User: The target is a DUF1934 domain-containing protein from Streptococcus: MKIIIDNKIMMDQDIDMVHEEAHGEYKEKGDFSYLIYTNSEKERVILKFNASELTVTRFSKPQSIMKFEKDTFAPAQIPSPVGLQRLVTKTTQFALNQGDQELILHYQLLSHPEAEEALADYQMRLRWEA

The starting binder is an antibody Fv: VH: QVQLQESGPGLVKPSETLSLTCTVSGFSIKILHSHWVRQAPGKGLEWLGVINFMGDHNYNTPFTSRLTISVDTSKNQFSLKLSSVTAADTAVYYCARQFFNDLLHWGQGTLVTVSS VL: EIVLTQSPDFQSVTPKEKVTITCRASQSVYKILHWYQQKPDQSPKLLIKHATKLASGIPSRFSGSGSGTDFTLTINSLEAEDAATYYCQQFSSVPWTFGQGTKLEIK

Predicted complex (target, then binder):
Amino acid sequence: MKIIIDNKIMMDQDIDMVHEEAHGEYKEKGDFSYLIYTNSEKERVILKFNASELTVTRFSKPQSIMKFEKDTFAPAQIPSPVGLQRLVTKTTQFALNQGDQELILHYQLLSHPEAEEALADYQMRLRWEA
Amino acid sequence: QVQLQESGPGLVKPSETLSLTCTVSGFSIKILHSHWVRQAPGKGLEWLGVINFMGDHNYNTPFTSRLTISVDTSKNQFSLKLSSVTAADTAVYYCARQFFNDLLHWGQGTLVTVSS
Amino acid sequence: EIVLTQSPDFQSVTPKEKVTITCRASQSVYKILHWYQQKPDQSPKLLIKHATKLASGIPSRFSGSGSGTDFTLTINSLEAEDAATYYCQQFSSVPWTFGQGTKLEIK
């Protein structure tokens, strides 16, 4: 299973484009789909998703978990130089096309739900193919 | 526009405590990690440590017994105290703002001289 | 602690030359490495992110390459304003560390 992630990252006046490819496994259990792969830092990554939510678990030290829920806020914990940093995602577009094996995710990363400024804006496209 | 400015005494006597404050404007330190980096005259950059808005911190190993970094979110400031200084602590001290993984915004730096 | 060793320590260069600077890490940092430029009497400026990505506002004559333990910063047609000291910096593990620096001067 080939996994392709395209990510447009917007911070202040900067735009970064990140393209990642990995090989991994696709599984279904209950109402969820799972993509499991090893990233370029040799960490296992699990993407758990359905039509309304995505959970990204990175097996870093410490473990990082980012949650995304369609049209709302969700918690995120990401590695930082002081340990896990607690943040919030605000998802502005979440579109799963199971037939095309594609997930479109647009979100902001915030320090807390009431933050006046986003840390960054993301436009991510996840694809998987045999 | 984010700006960082170091302030504090430029001269400190040996065995005393070096104390600096970084004032941040144009952005809240509540959403970023704040770093101190120093550079001895004619030498390279040395990372001292980091603090987040809740007071969680990490210090570079040689400084763990002498270094204190603190944050005052109400004043949008963070500070550095380095105790028991010697001439080896003479350096330009920079405060820097982390944005994701980048030390993107740096203060102008302030020279602190340790001399009798 | 991850030690970064740059080469050369110093290089006298002529405008329009191609210049390469290397950084070797004591253990793999994957692509978790930045390059900074520091001009005389100025604070450091972010130049290259994640080993290969040009920071905003940085001229295209600058490029970075490498992963793992071996990294290269390249200036493809040196300008007079590129006279500075260049530092690699890893952020793979705490403590964050810098290379010792490479000073470029114009002949």

Where does it sit?

Reply: It covers strands and loops where the target's nonpolar M11, P81, V82 and L119 lie among acidic residues such as D14, D16 and E41. Numbering is sequential along each chain, and binder residues are marked heavy or light. All structures and outcomes here are computed, not measured. Each step edits the parent, the best design so far.

User: Do heavy I51W and light K49G leave predicted affinity intact?

Reply: No, it is predicted to drop sharply. Light K49, in the framework, forms a salt bridge with target D16 that glycine cannot make, while heavy I51 in CDR-H2 has no stable contact. The variant cannot be placed reliably, so lost charge, added bulk or both may be responsible.

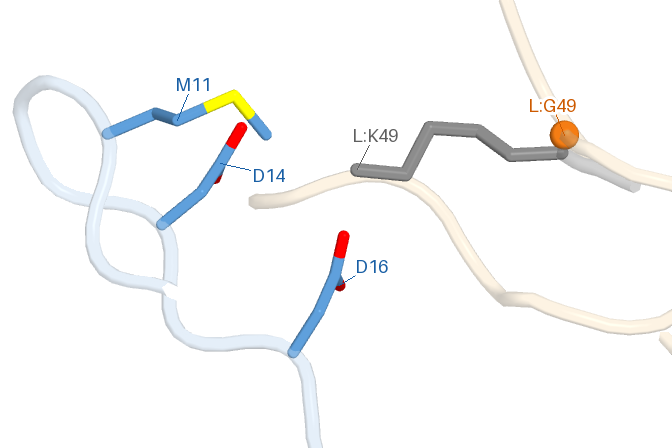
Light K49G near target M11, D14 and D16, overlaid on the parent's pose, with the old side chain gray, the new orange and target residues blue. Only one of the repeated predictions is pictured each time, with dashes for its possible hydrogen bonds; some don't hold up in repeat predictions, and the text doesn't count them.

User: Might heavy H35W be expected to bind more poorly?

Reply: Yes, poorer binding is expected. Heavy H35 in CDR-H1 grazes target P81, whereas tryptophan makes no lasting contact. Despite new contacts elsewhere, heavy H33 loses its hydrogen bond to target S80 and heavy Q98 leaves P81, suggesting that the larger ring disturbs its neighbors.

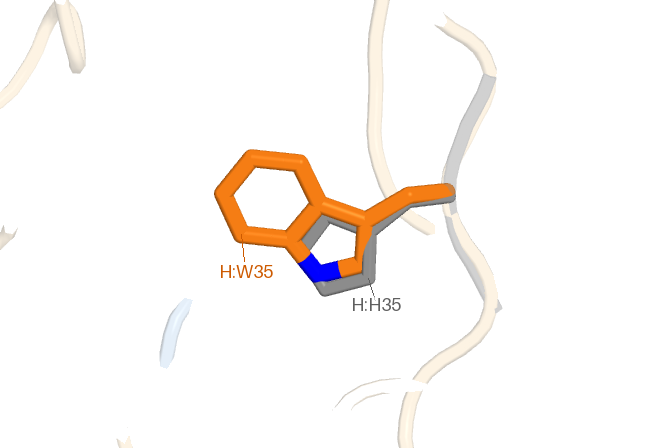
Heavy H35W, with the parent overlaid on the variant's pose.

User: Gain, loss or no change from heavy I31S with heavy F100V?

Reply: A large predicted gain, making this the parent. In CDR-H1, serine trades isoleucine's packing against target S111 and L119 for a hydrogen bond to D12. In CDR-H3, valine meets target I9 instead of phenylalanine's patch around M11 and L119. The pose shifts, and heavy R97 gains a salt bridge to target D14. Smaller side chains may permit this reseating, though neither edit is isolated.

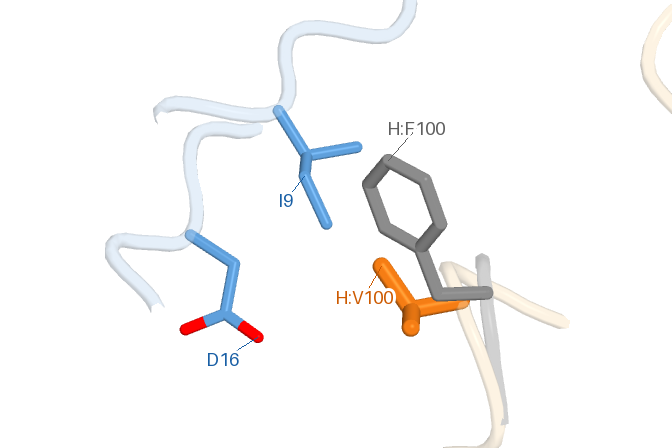
Heavy F100V near target I9 and D16, with the earlier binder overlaid on the variant's pose.

User: Does heavy N52F make this a weaker predicted binder?

Reply: Yes, it is modelled as much weaker. The CDR-H2 asparagine rests against target V82. Phenylalanine may crowd that loop, but there is no dependable pose to confirm it.

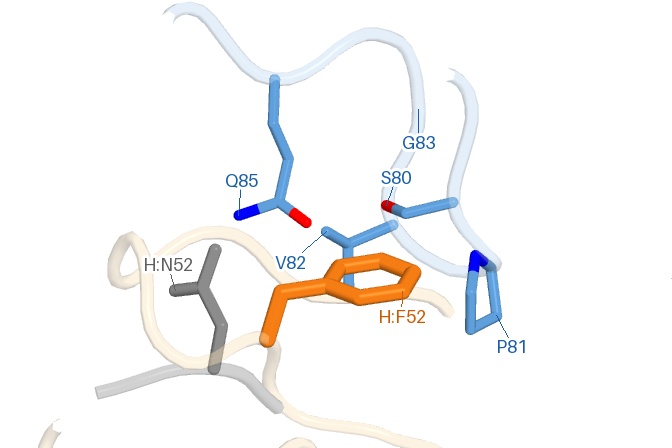
Heavy N52F near target P81, V82 and Q85, overlaid on the parent's pose.

User: If we introduce heavy H105Y, should we expect improvement?

Reply: No, expect a decline. Either ring at this CDR-H3 position lies against target D14 and hydrogen-bonds to it. With tyrosine, however, heavy R97 loses its salt bridge to that aspartate, which may be the cost.

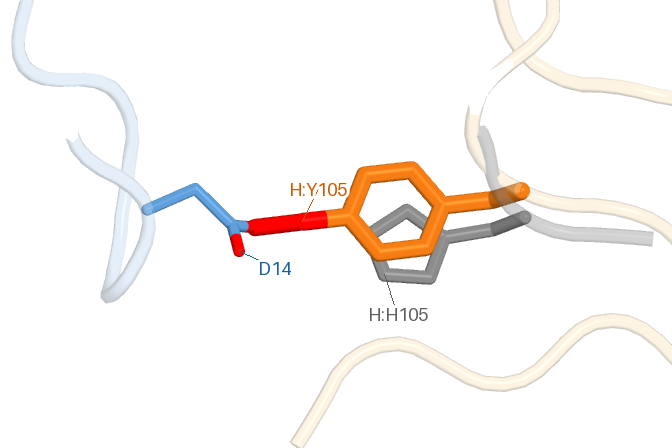
Heavy H105Y beside target D14.

User: Is predicted binding diminished with heavy L32G and heavy D102Y?

Reply: No, it is predicted to be enhanced, and both edits carry forward. Heavy position 32 only brushes target M11 either way. In CDR-H3, tyrosine adds a hydrogen bond to target D16 where aspartate has no steady partner. Removing negative charge near an acidic strand plausibly helps too, but the credit belongs to the pair.

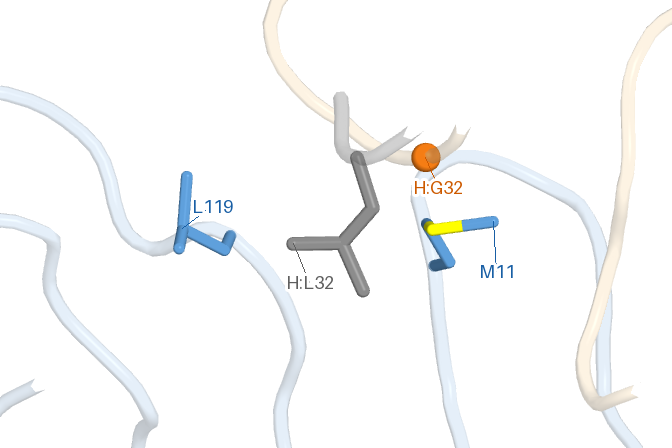
Heavy L32G near target M11 and L119.

User: Do heavy V50D and light I32V preserve modelled affinity?

Reply: No, modelled affinity falls steeply. In the parent, heavy V50 lies against target P81 and V82, and light I32 against target E41. Burying a charge against that nonpolar loop is a likely penalty, though the edits come together and no reliable pose emerges.

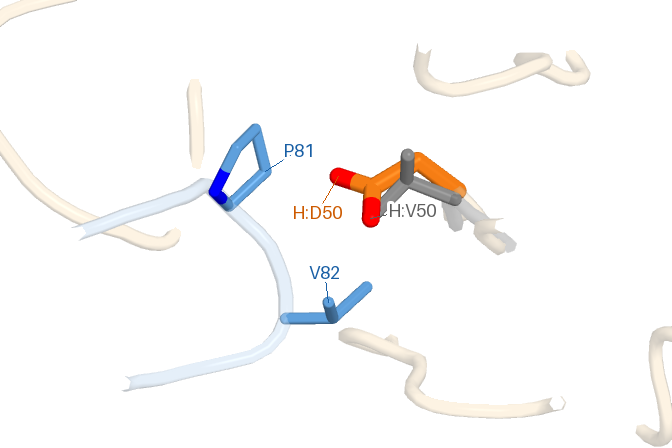
Heavy V50D near target P81 and V82, overlaid on the parent's pose.

User: Might light S92Y be expected to bind less well?

Reply: No, predicted binding is similar, and the parent stays. This CDR-L3 serine has no persistent contact, and tyrosine only skims target E41, apparently too lightly to matter.

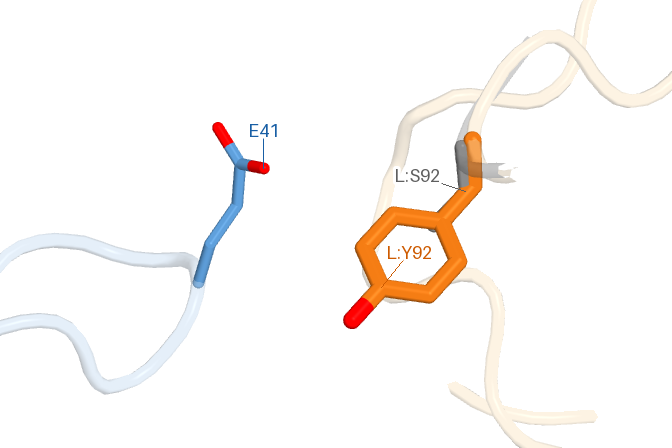
Light S92Y near target E41.

User: Gain, loss or no change from heavy S31T with light A51G?

Reply: No real change is predicted, so neither is kept. Threonine retains serine's hydroxyl, its hydrogen bond to target D12 and its contact with M11, adding some packing against D12. Light position 51 in CDR-L2 engages the target in neither form.

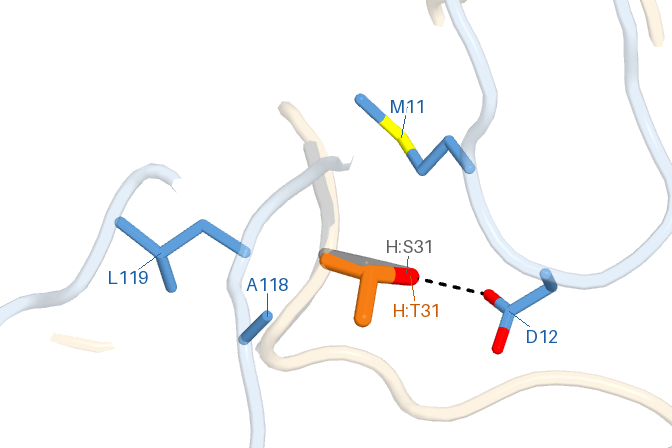
Heavy S31T near target M11, D12 and L119.

User: Do heavy S28T and heavy H33E weaken predicted binding?

Reply: No, it is computed to be about unchanged, and the parent stands. Heavy position 28 grazes target D12 and E117 either way. Heavy E33 keeps histidine's contact with target P81 but loses V82 and the hydrogen bond to Q85. The contacts do not explain why this costs so little.

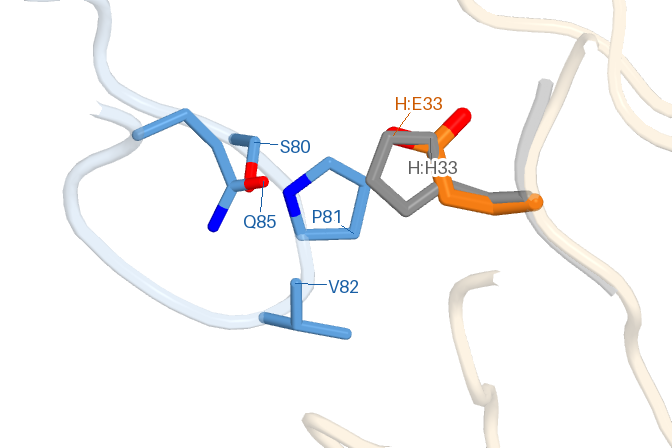
Heavy H33E near target P81, V82 and Q85.

User: If this step introduces heavy R97L and heavy L104F, should we expect improvement?

Reply: No, expect a large decline. Heavy R97 lies against target M11 and forms salt bridges with D12 and D14; leucine does none of this. Heavy S31 and H105 also lose their hydrogen bonds to those aspartates. Heavy position 104 still contacts target D14, so losing arginine seems the likelier cause, although that edit is not tested alone.

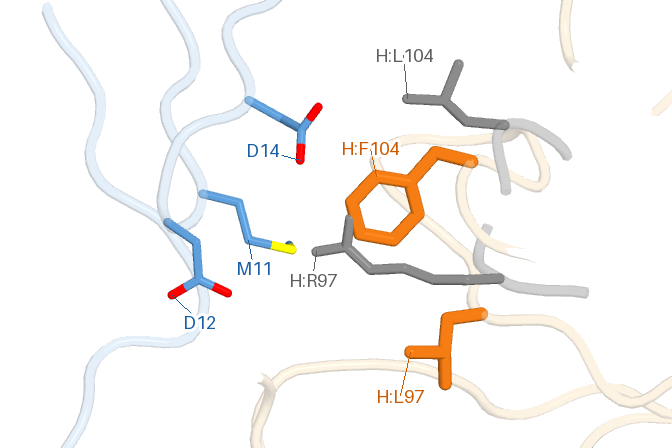
Heavy R97L and L104F near target M11, D12 and D14.

User: Is modelled binding diminished in the light I32K variant?

Reply: No, modelled binding is enhanced, and this becomes the parent. The CDR-L1 lysine preserves packing against target E41 and adds a salt bridge to E43. Its long chain seems to stand in for isoleucine while delivering a complementary charge. Elsewhere, heavy N52 gains a hydrogen bond to target Q85.

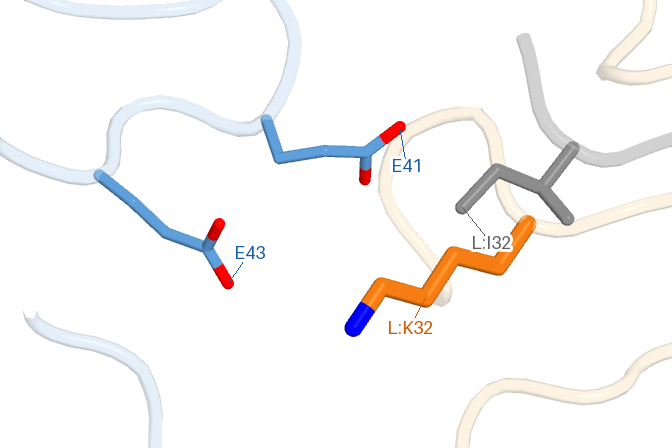
Light I32K beside target E41 and E43.

User: Do heavy S31K and heavy N58Y leave predicted affinity intact?

Reply: Yes, predicted affinity holds about level, and the parent is retained. Lysine forms salt bridges with target D12 and E117, replacing serine's hydrogen bond. Tyrosine gives up asparagine's hydrogen bond to the target P81 backbone, and heavy N52 loses its bond to target Q85. Gains and losses may cancel.

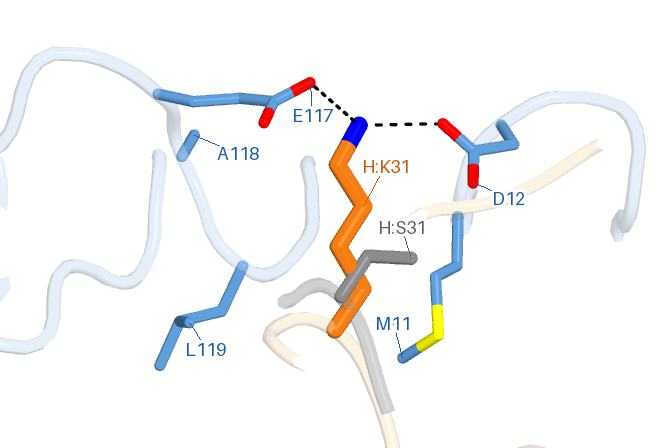
Heavy S31K near target M11, D12, E117 and L119.

User: Might heavy L104I be expected to bind more poorly?

Reply: No, similar binding is expected, and the edit is not kept. Leucine rests against target D14 while isoleucine scarcely reaches it, suggesting that this packing contributes little.

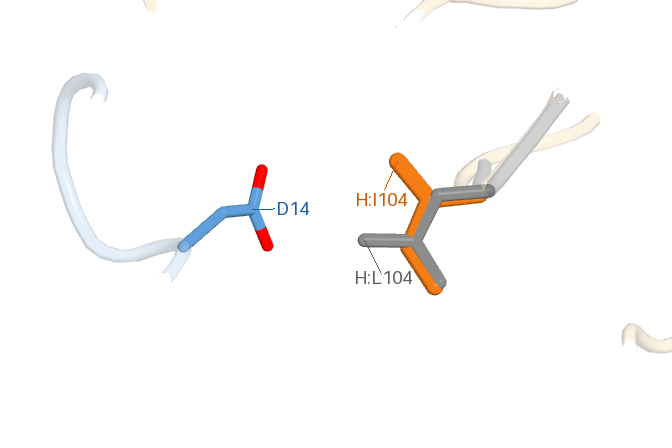
Heavy L104I beside target D14.

User: Which design ranks best overall?

Reply: The one carrying heavy I31S, L32G, F100V and D102Y with light I32K, predicted to bind far better than the start and with a confidently modelled interface: VH: QVQLQESGPGLVKPSETLSLTCTVSGFSIKSGHSHWVRQAPGKGLEWLGVINFMGDHNYNTPFTSRLTISVDTSKNQFSLKLSSVTAADTAVYYCARQFVNYLLHWGQGTLVTVSS VL: EIVLTQSPDFQSVTPKEKVTITCRASQSVYKKLHWYQQKPDQSPKLLIKHATKLASGIPSRFSGSGSGTDFTLTINSLEAEDAATYYCQQFSSVPWTFGQGTKLEIK

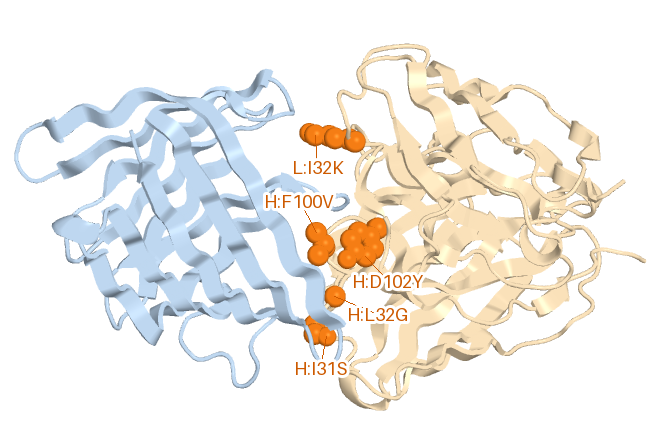
The final complex, with the target pale blue, the binder pale orange and side chains that differ from the start as orange spheres.

User: What does this target want from a binder?

Reply: The predictions favor positive charges and hydrogen-bond donors facing its acidic residues. Heavy R97 pairs with target D12 and D14, supported by heavy S31 and H105. Light K49 and heavy Y102 meet target D16, and light K32 reaches target E43.

They also favor closely fitted packing: heavy F99 and the smaller V100 against the target's I9 strand, and nonpolar heavy V50 and light W96, with compact, polar heavy N52, around the target's P81 and V82 loop.

They disfavor tryptophan at heavy 35, phenylalanine at heavy 52 and tyrosine at heavy 105. Paired edits also argue against an acid at heavy 50 and against removing heavy R97 or light K49. Extra glancing contacts, as at light 92, bring no predicted benefit.